The target is a DUF2147 domain-containing protein from Hyphomicrobiaceae, and the binder is a nanobody.

Target sequence: MPIGRKNPMQMAMTGLLPNRMKTLFVTTLSCLILYGSHVFASGDISGVWLDDSGKGAIEVKACGSSMCGYIVWLKNANGRNGKPLIDRLNPEASRRNKPICGLQVIGQLKPQQDGSWDKGWIYDPKKGKAFDVEVRRLSQDGLQVKGYLGMKFLSETFVWRRIEGDFARCQVTQ

Starting nanobody: EVQLVESGGGLVQAGGSLRLSCVASGITLSKQQAAWYRQPPGNERDWVATIIREDTVYADSVKGRFTVSRDNAKNTLYLQMNSLEPEDTATYYCWDKKNKIWGQGTLVTVSS

Predicted structure:
């Protein structure tokens, strides 16, 4: 019987392992390290961003390996009687007395290979509803925020503007 | 018929200026969010600038050179383009977020 099982691909793998696999392993390890650095290169979306209404600012910052977002300013943080606006439309009754100022409204954003952050949630306290969210840095001062329901063709896209300087930040309460 | 119509494109030498207009008909331009995009020859459509109510945000490549504005009484979105560079050569489109519609585009060519 001919040695038909010694194909060039198997012989190249076995015959090269002692010498070239050490070199290829080192080269492959170096390439994997560089490739892993590309995975960590998702765009930096941290900062304080004025939302599309101009009535709220959201601070986006790291929360473990994810990115999260918190309301840090509201144009009108209080109702008519001077009391804080609360999350009264929240589907979870136990959360309805929490102030909207300081509320977490973005969570669980995961870095993507294309430089975006995706698969997170965004909560709209005015509707009492959450949506899926993708966030992408457009420029030094521009942030794209895309809310969607399951599939991206059912989506709404917003641009938020970076803000800096002093403003009356929401007080964080426990 | 509902449409957005861009105008004001043309040939200009590097360092020159152009003002693009986008007139809406059959709809009212959103007071919330409208934008300019551009498509360089043979490339994908790129974001240029957004106006969010009265606030503006720009792509880094155009910040300081381009100014977006809106005249609600004329139902018109503008893009003032100054200090034009050959890399600004593209077809420019306006977009209205509320109605989710694009204009037909206006070509800007910047020569050296």

The site combines strand residues, including Leu50, Glu156, Phe158, Val159 and Arg161, with loops at Asp51 to Lys55 and Leu138 to Asp141. Numbering runs sequentially along each chain, without an antibody scheme. Every structure here is a computer model, and every effect on binding is predicted rather than measured.

## Round 1: Arg53 to His

We begin in the binder's CDR2, where Arg53 hydrogen-bonds to the backbone of the target's Ser53. Histidine brings a large predicted loss. The variant cannot be placed reliably, perhaps because the shorter side chain falls short of that backbone.

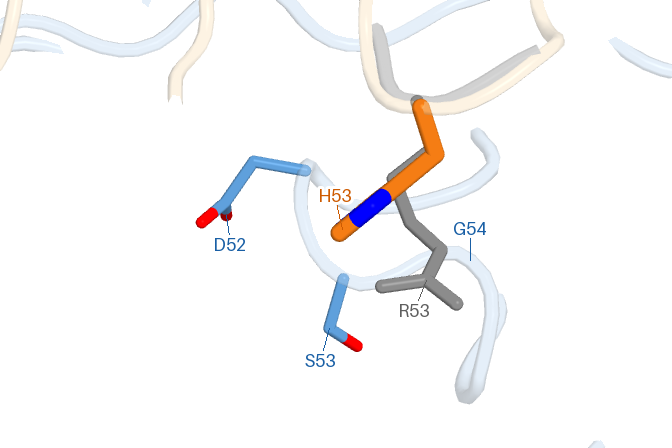
Arg53 to His, overlaid on the earlier pose near target Asp52, Ser53 and Gly54, with the old side chain gray, the new one orange and the target blue. Here and below, any dashes link polar atoms that lie close in one sampled model; the description keeps to bonds found in a majority of the models.

## Round 2: Asp55 to Leu

The binder's Asp55, also in CDR2, lies against the target's Arg161 and forms a salt bridge with it. With leucine, the design is a far poorer predicted binder. No dependable pose emerges; a hydrocarbon side chain presumably cannot replace the charge pairing.

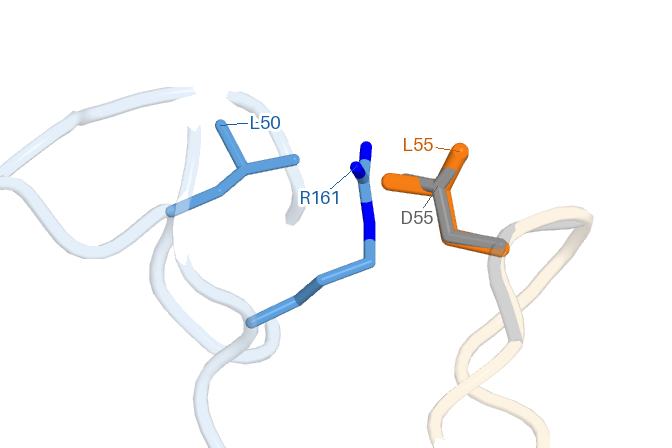
Asp55 to Leu, overlaid on the earlier pose beside target Leu50 and Arg161.

## Round 3: Asp55 to Val

The same aspartate, partner to Arg161, becomes the smaller, branched valine. The predicted loss is again large. Placement is uncertain, and failure at both sizes suggests that the missing carboxylate matters more than bulk.

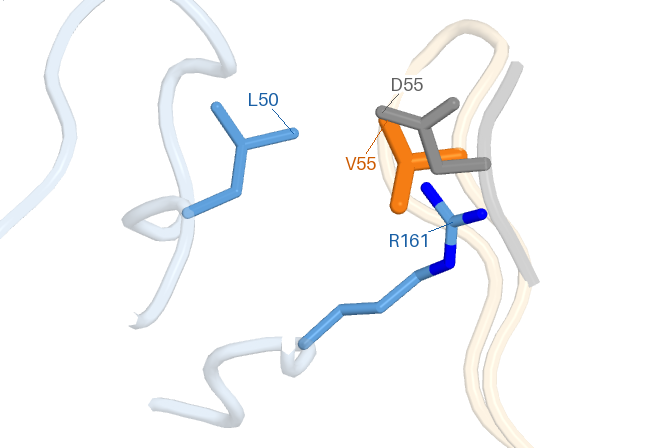
Asp55 to Val, with target Leu50 and Arg161.

## Round 4: Gln32 to Arg

In the binder's CDR1, Gln32 only grazes the target's Asp52. Arginine makes a poorer predicted binder. A salt bridge might seem within reach, but the model settles on no trustworthy arrangement, leaving the loss unexplained.

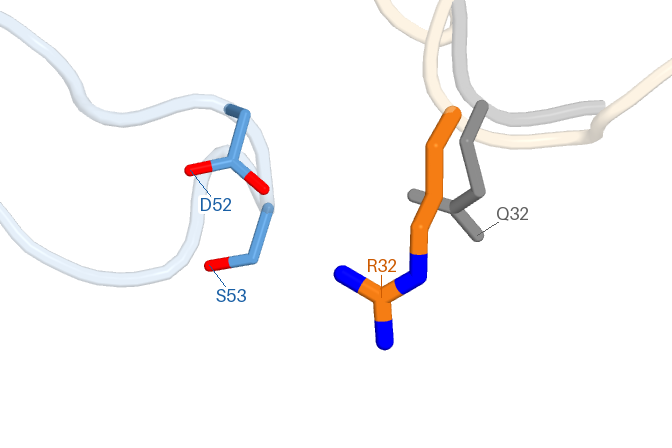
Gln32 to Arg, near target Asp52 and Ser53.

## Round 5: Lys100 to Arg

Lys100, in the binder's CDR3, forms a salt bridge with the target's Glu156. Although arginine keeps the charge, the result is a large predicted loss. The pose becomes unreliable, possibly because the broad guanidinium group fits less well than lysine's compact tip.

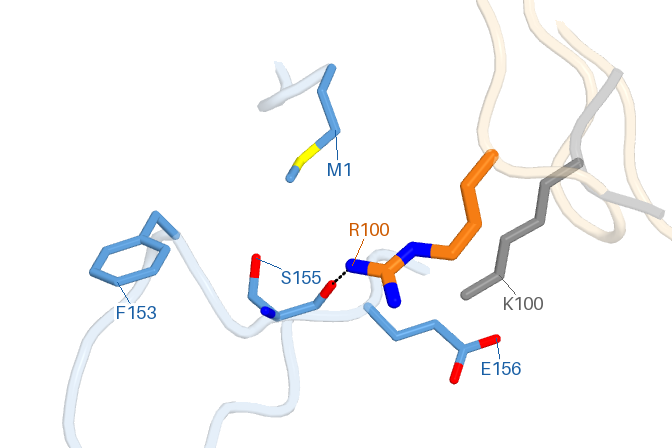
Lys100 to Arg, with target Phe153, Ser155 and Glu156.

## Round 6: Asp55 to Tyr

We return to the binder's Asp55 and its salt bridge with Arg161. Tyrosine gives a predicted loss, though a milder one than leucine or valine. It rests against the target's Leu50 and Arg161, while binder Asp60 gains packing against target Gln140. The ring's contacts may partly offset the lost charge.

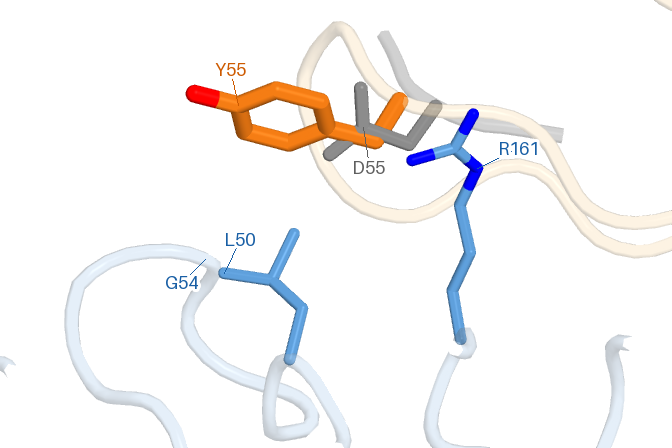
Asp55 to Tyr, with target Leu50, Gly54 and Arg161.

## Round 7: Ala59 to Leu

Ala59, in the binder's CDR2, just brushes the target's Ser139. The leucine variant is a better predicted binder and becomes the current lead.

Leucine itself makes only glancing contact with the target's Leu138 and Ser139, but the pose shifts. Binder Trp47 now leans on Ser139, Asp60 presses against Gln140, and Arg53 hydrogen-bonds to the backbone of target Asp52. The benefit probably comes from this reseating.

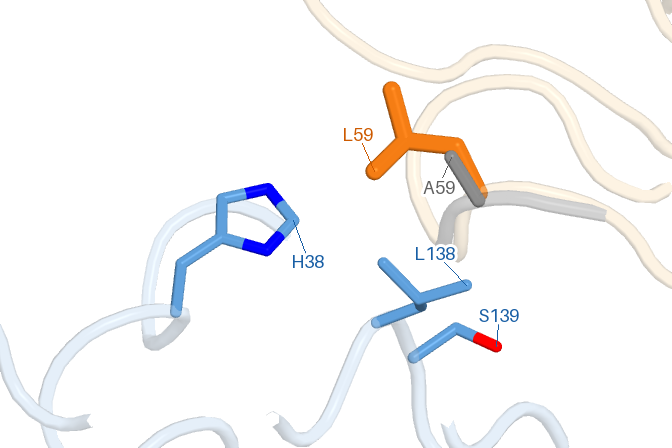
Ala59 to Leu, with the old binder overlaid on the new pose near target His38, Leu138 and Ser139.

## Round 8: Thr50 to Tyr

With Leu59 carried forward, we come to the binder's Thr50, a CDR2 residue sitting against the target's Val159. Tyrosine causes a large predicted loss. No convincing complex results, which suggests there is too little room for a ring.

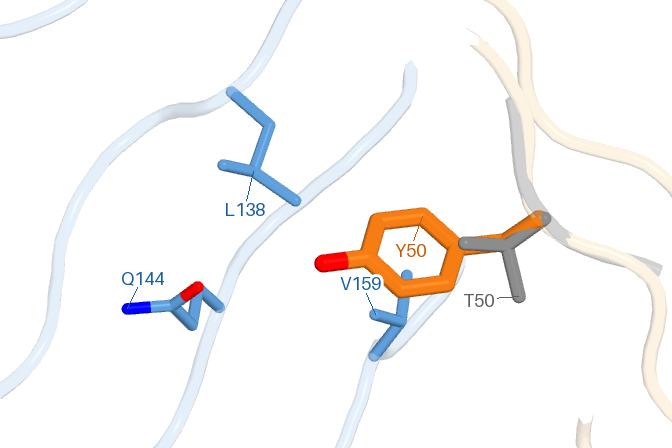
Thr50 to Tyr, overlaid on the earlier pose near target Leu138, Gln144 and Val159.

## Round 9: Val57 to Lys

In the current lead, the binder's CDR2 residue Val57 rests on the target's Arg161. Lysine yields a far poorer predicted binder. Its pose is unresolved; a long, charged side chain may be a bad substitute for compact packing beside an arginine.

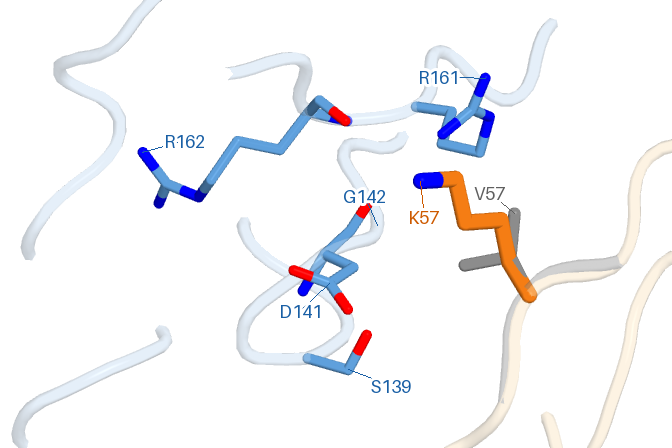
Val57 to Lys, overlaid on the earlier pose near target Asp141, Gly142 and Arg161.

## Round 10: Leu59 to Arg

The binder's Leu59 lightly touches the target's Leu138 and Ser139. Arginine here means a large predicted loss. The model cannot dock it convincingly, so even this marginal position seems selective, perhaps for a modest nonpolar group.

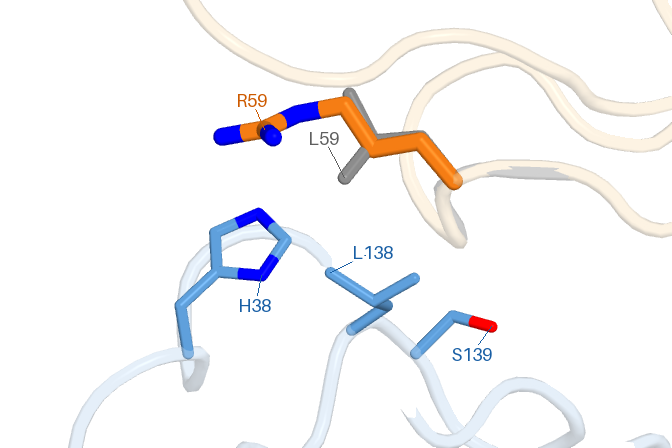
Leu59 to Arg, overlaid on the earlier pose near target His38, Leu138 and Ser139.

## Round 11: Tyr58 to Asp

Tyr58, in the binder's CDR2, hydrogen-bonds through its backbone to the target's Ser139. The aspartate version is a much poorer predicted binder, with no reliable placement. Aspartate has the same backbone atoms, so the contact alone does not explain this; the ring may support the nanobody's local shape.

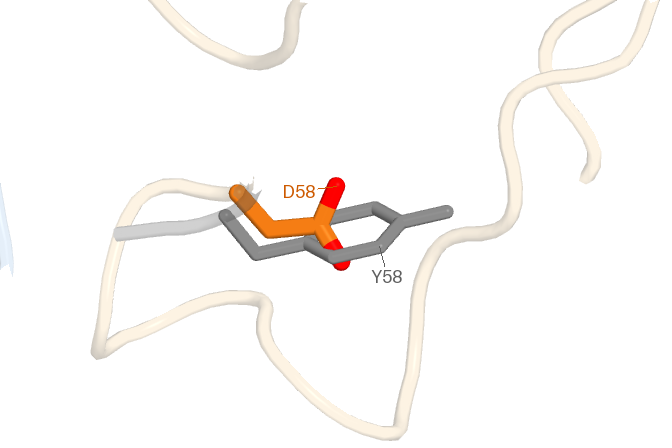
Tyr58 to Asp, with no target residue close enough to draw.

## Round 12: Val57 to Tyr

Binder Val57, nestled against Arg161, now becomes aromatic. A large predicted loss follows. The pose is doubtful, and the ring may simply be too big for valine's space.

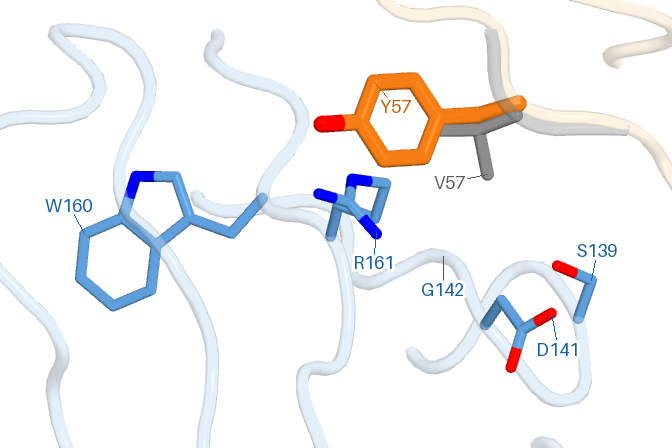
Val57 to Tyr, overlaid on the earlier pose near target Asp141, Trp160 and Arg161.

## Round 13: Arg53 to Met

The binder's Arg53 currently hydrogen-bonds to the backbone of target Asp52 and lies against target Ser53. Methionine makes a far poorer predicted binder. Like histidine, it leaves the complex ill-defined, suggesting that this loop needs both reach and a hydrogen-bond donor.

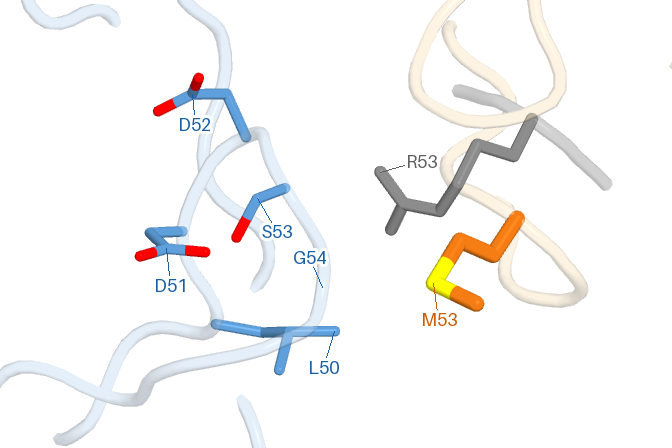
Arg53 to Met, with target Leu50 through Gly54.

## Round 14: Val57 to Asn

Asparagine offers a similar size to the binder's Val57, but puts a polar group at the Arg161 contact. The predicted loss is large, and no credible pose appears. Taken with lysine and tyrosine, this implies that the position needs to be both small and nonpolar.

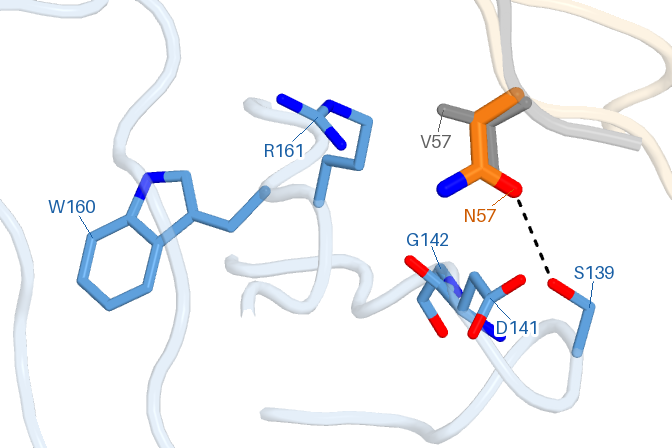
Val57 to Asn, with target Asp141, Trp160 and Arg161.

## Round 15: Lys97 to Glu

In the binder's CDR3, Lys97 forms a salt bridge with the target's Glu156 and lies against Phe158. Reversing the charge produces a large predicted loss. The variant has no dependable placement, plausibly because the two glutamates repel.

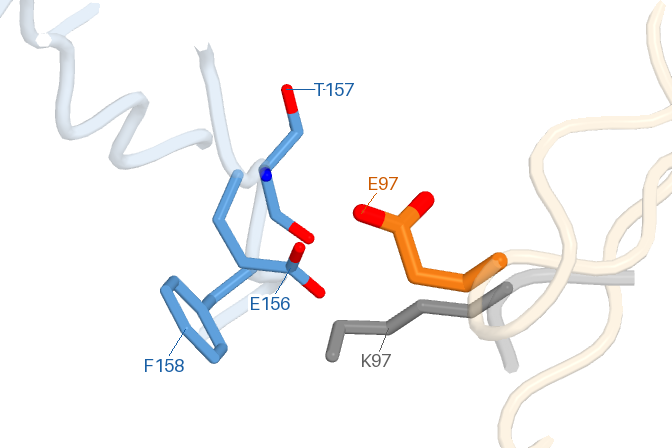
Lys97 to Glu, overlaid on the earlier pose near target Glu156, Thr157 and Phe158.

## Round 16: Lys97 to Gln

The same lysine, in contact with Glu156 and Phe158, becomes a neutral amide. This is a predicted gain, and the variant becomes the current lead.

Gln97 hydrogen-bonds to Glu156 and keeps the Phe158 contact. Binder Lys100 adds packing against Glu156, and Arg53 regains its hydrogen bond to the backbone of target Ser53. One lysine may be enough for Glu156, with glutamine supplying a polar partner without crowding two positive charges together.

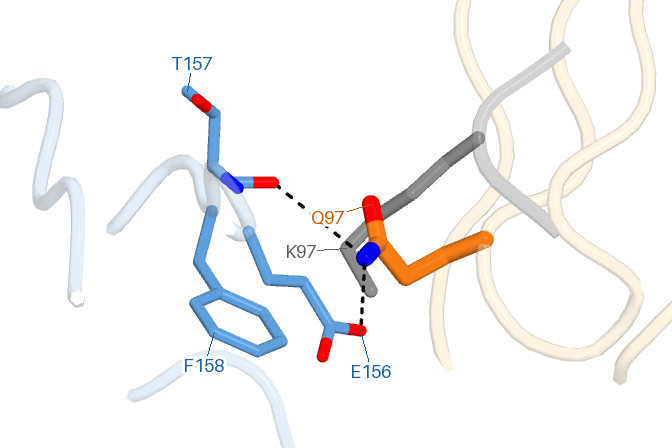
Lys97 to Gln, with target Glu156, Thr157 and Phe158.

## What the target wants

The best design carries Ala59 to Leu and Lys97 to Gln. It is a far better predicted binder than the start, although confidence in its modelled interface is only moderate.

Final nanobody: EVQLVESGGGLVQAGGSLRLSCVASGITLSKQQAAWYRQPPGNERDWVATIIREDTVYLDSVKGRFTVSRDNAKNTLYLQMNSLEPEDTATYYCWDQKNKIWGQGTLVTVSS

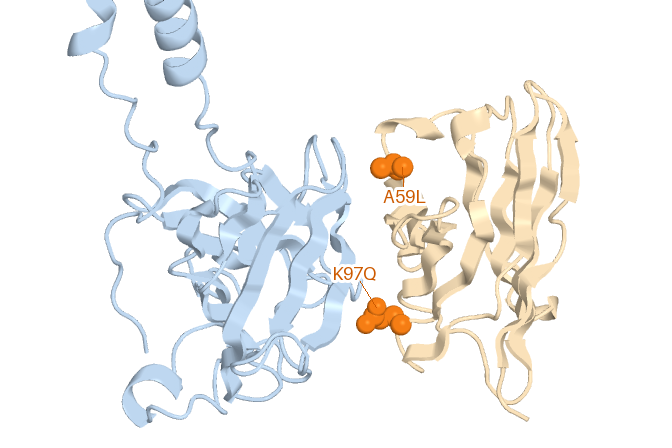
The final complex, with the target pale blue, the binder pale orange and the changed side chains as orange spheres.

The predictions favor compact side chains at the target's strands: binder Thr50 against Val159, and Val57 against Arg161 and Asp141. They favor Arg53 reaching the target's loop backbone, despite the nearby positive charge of target Lys55. Asp55 beats every replacement tried, though in the final model it lies against target Leu50 and Arg161 without the original salt bridge. At Glu156, the preferred pairing is a charged Lys100 with a neutral, hydrogen-bonding Gln97.

Along the target's Leu138 to Asp141 loop, the predictions favor keeping Tyr58 and placing leucine at 59. Framework residues Trp47, Asp60 and Lys63 supply packing, a hydrogen bond and a salt bridge there, though none was varied.

In the binder, the predictions argue against rings at 50 or 57, polar groups at 57, uncharged replacements at 53 or 55, acids at 58 or 97, and arginine at 32, 59 or 100.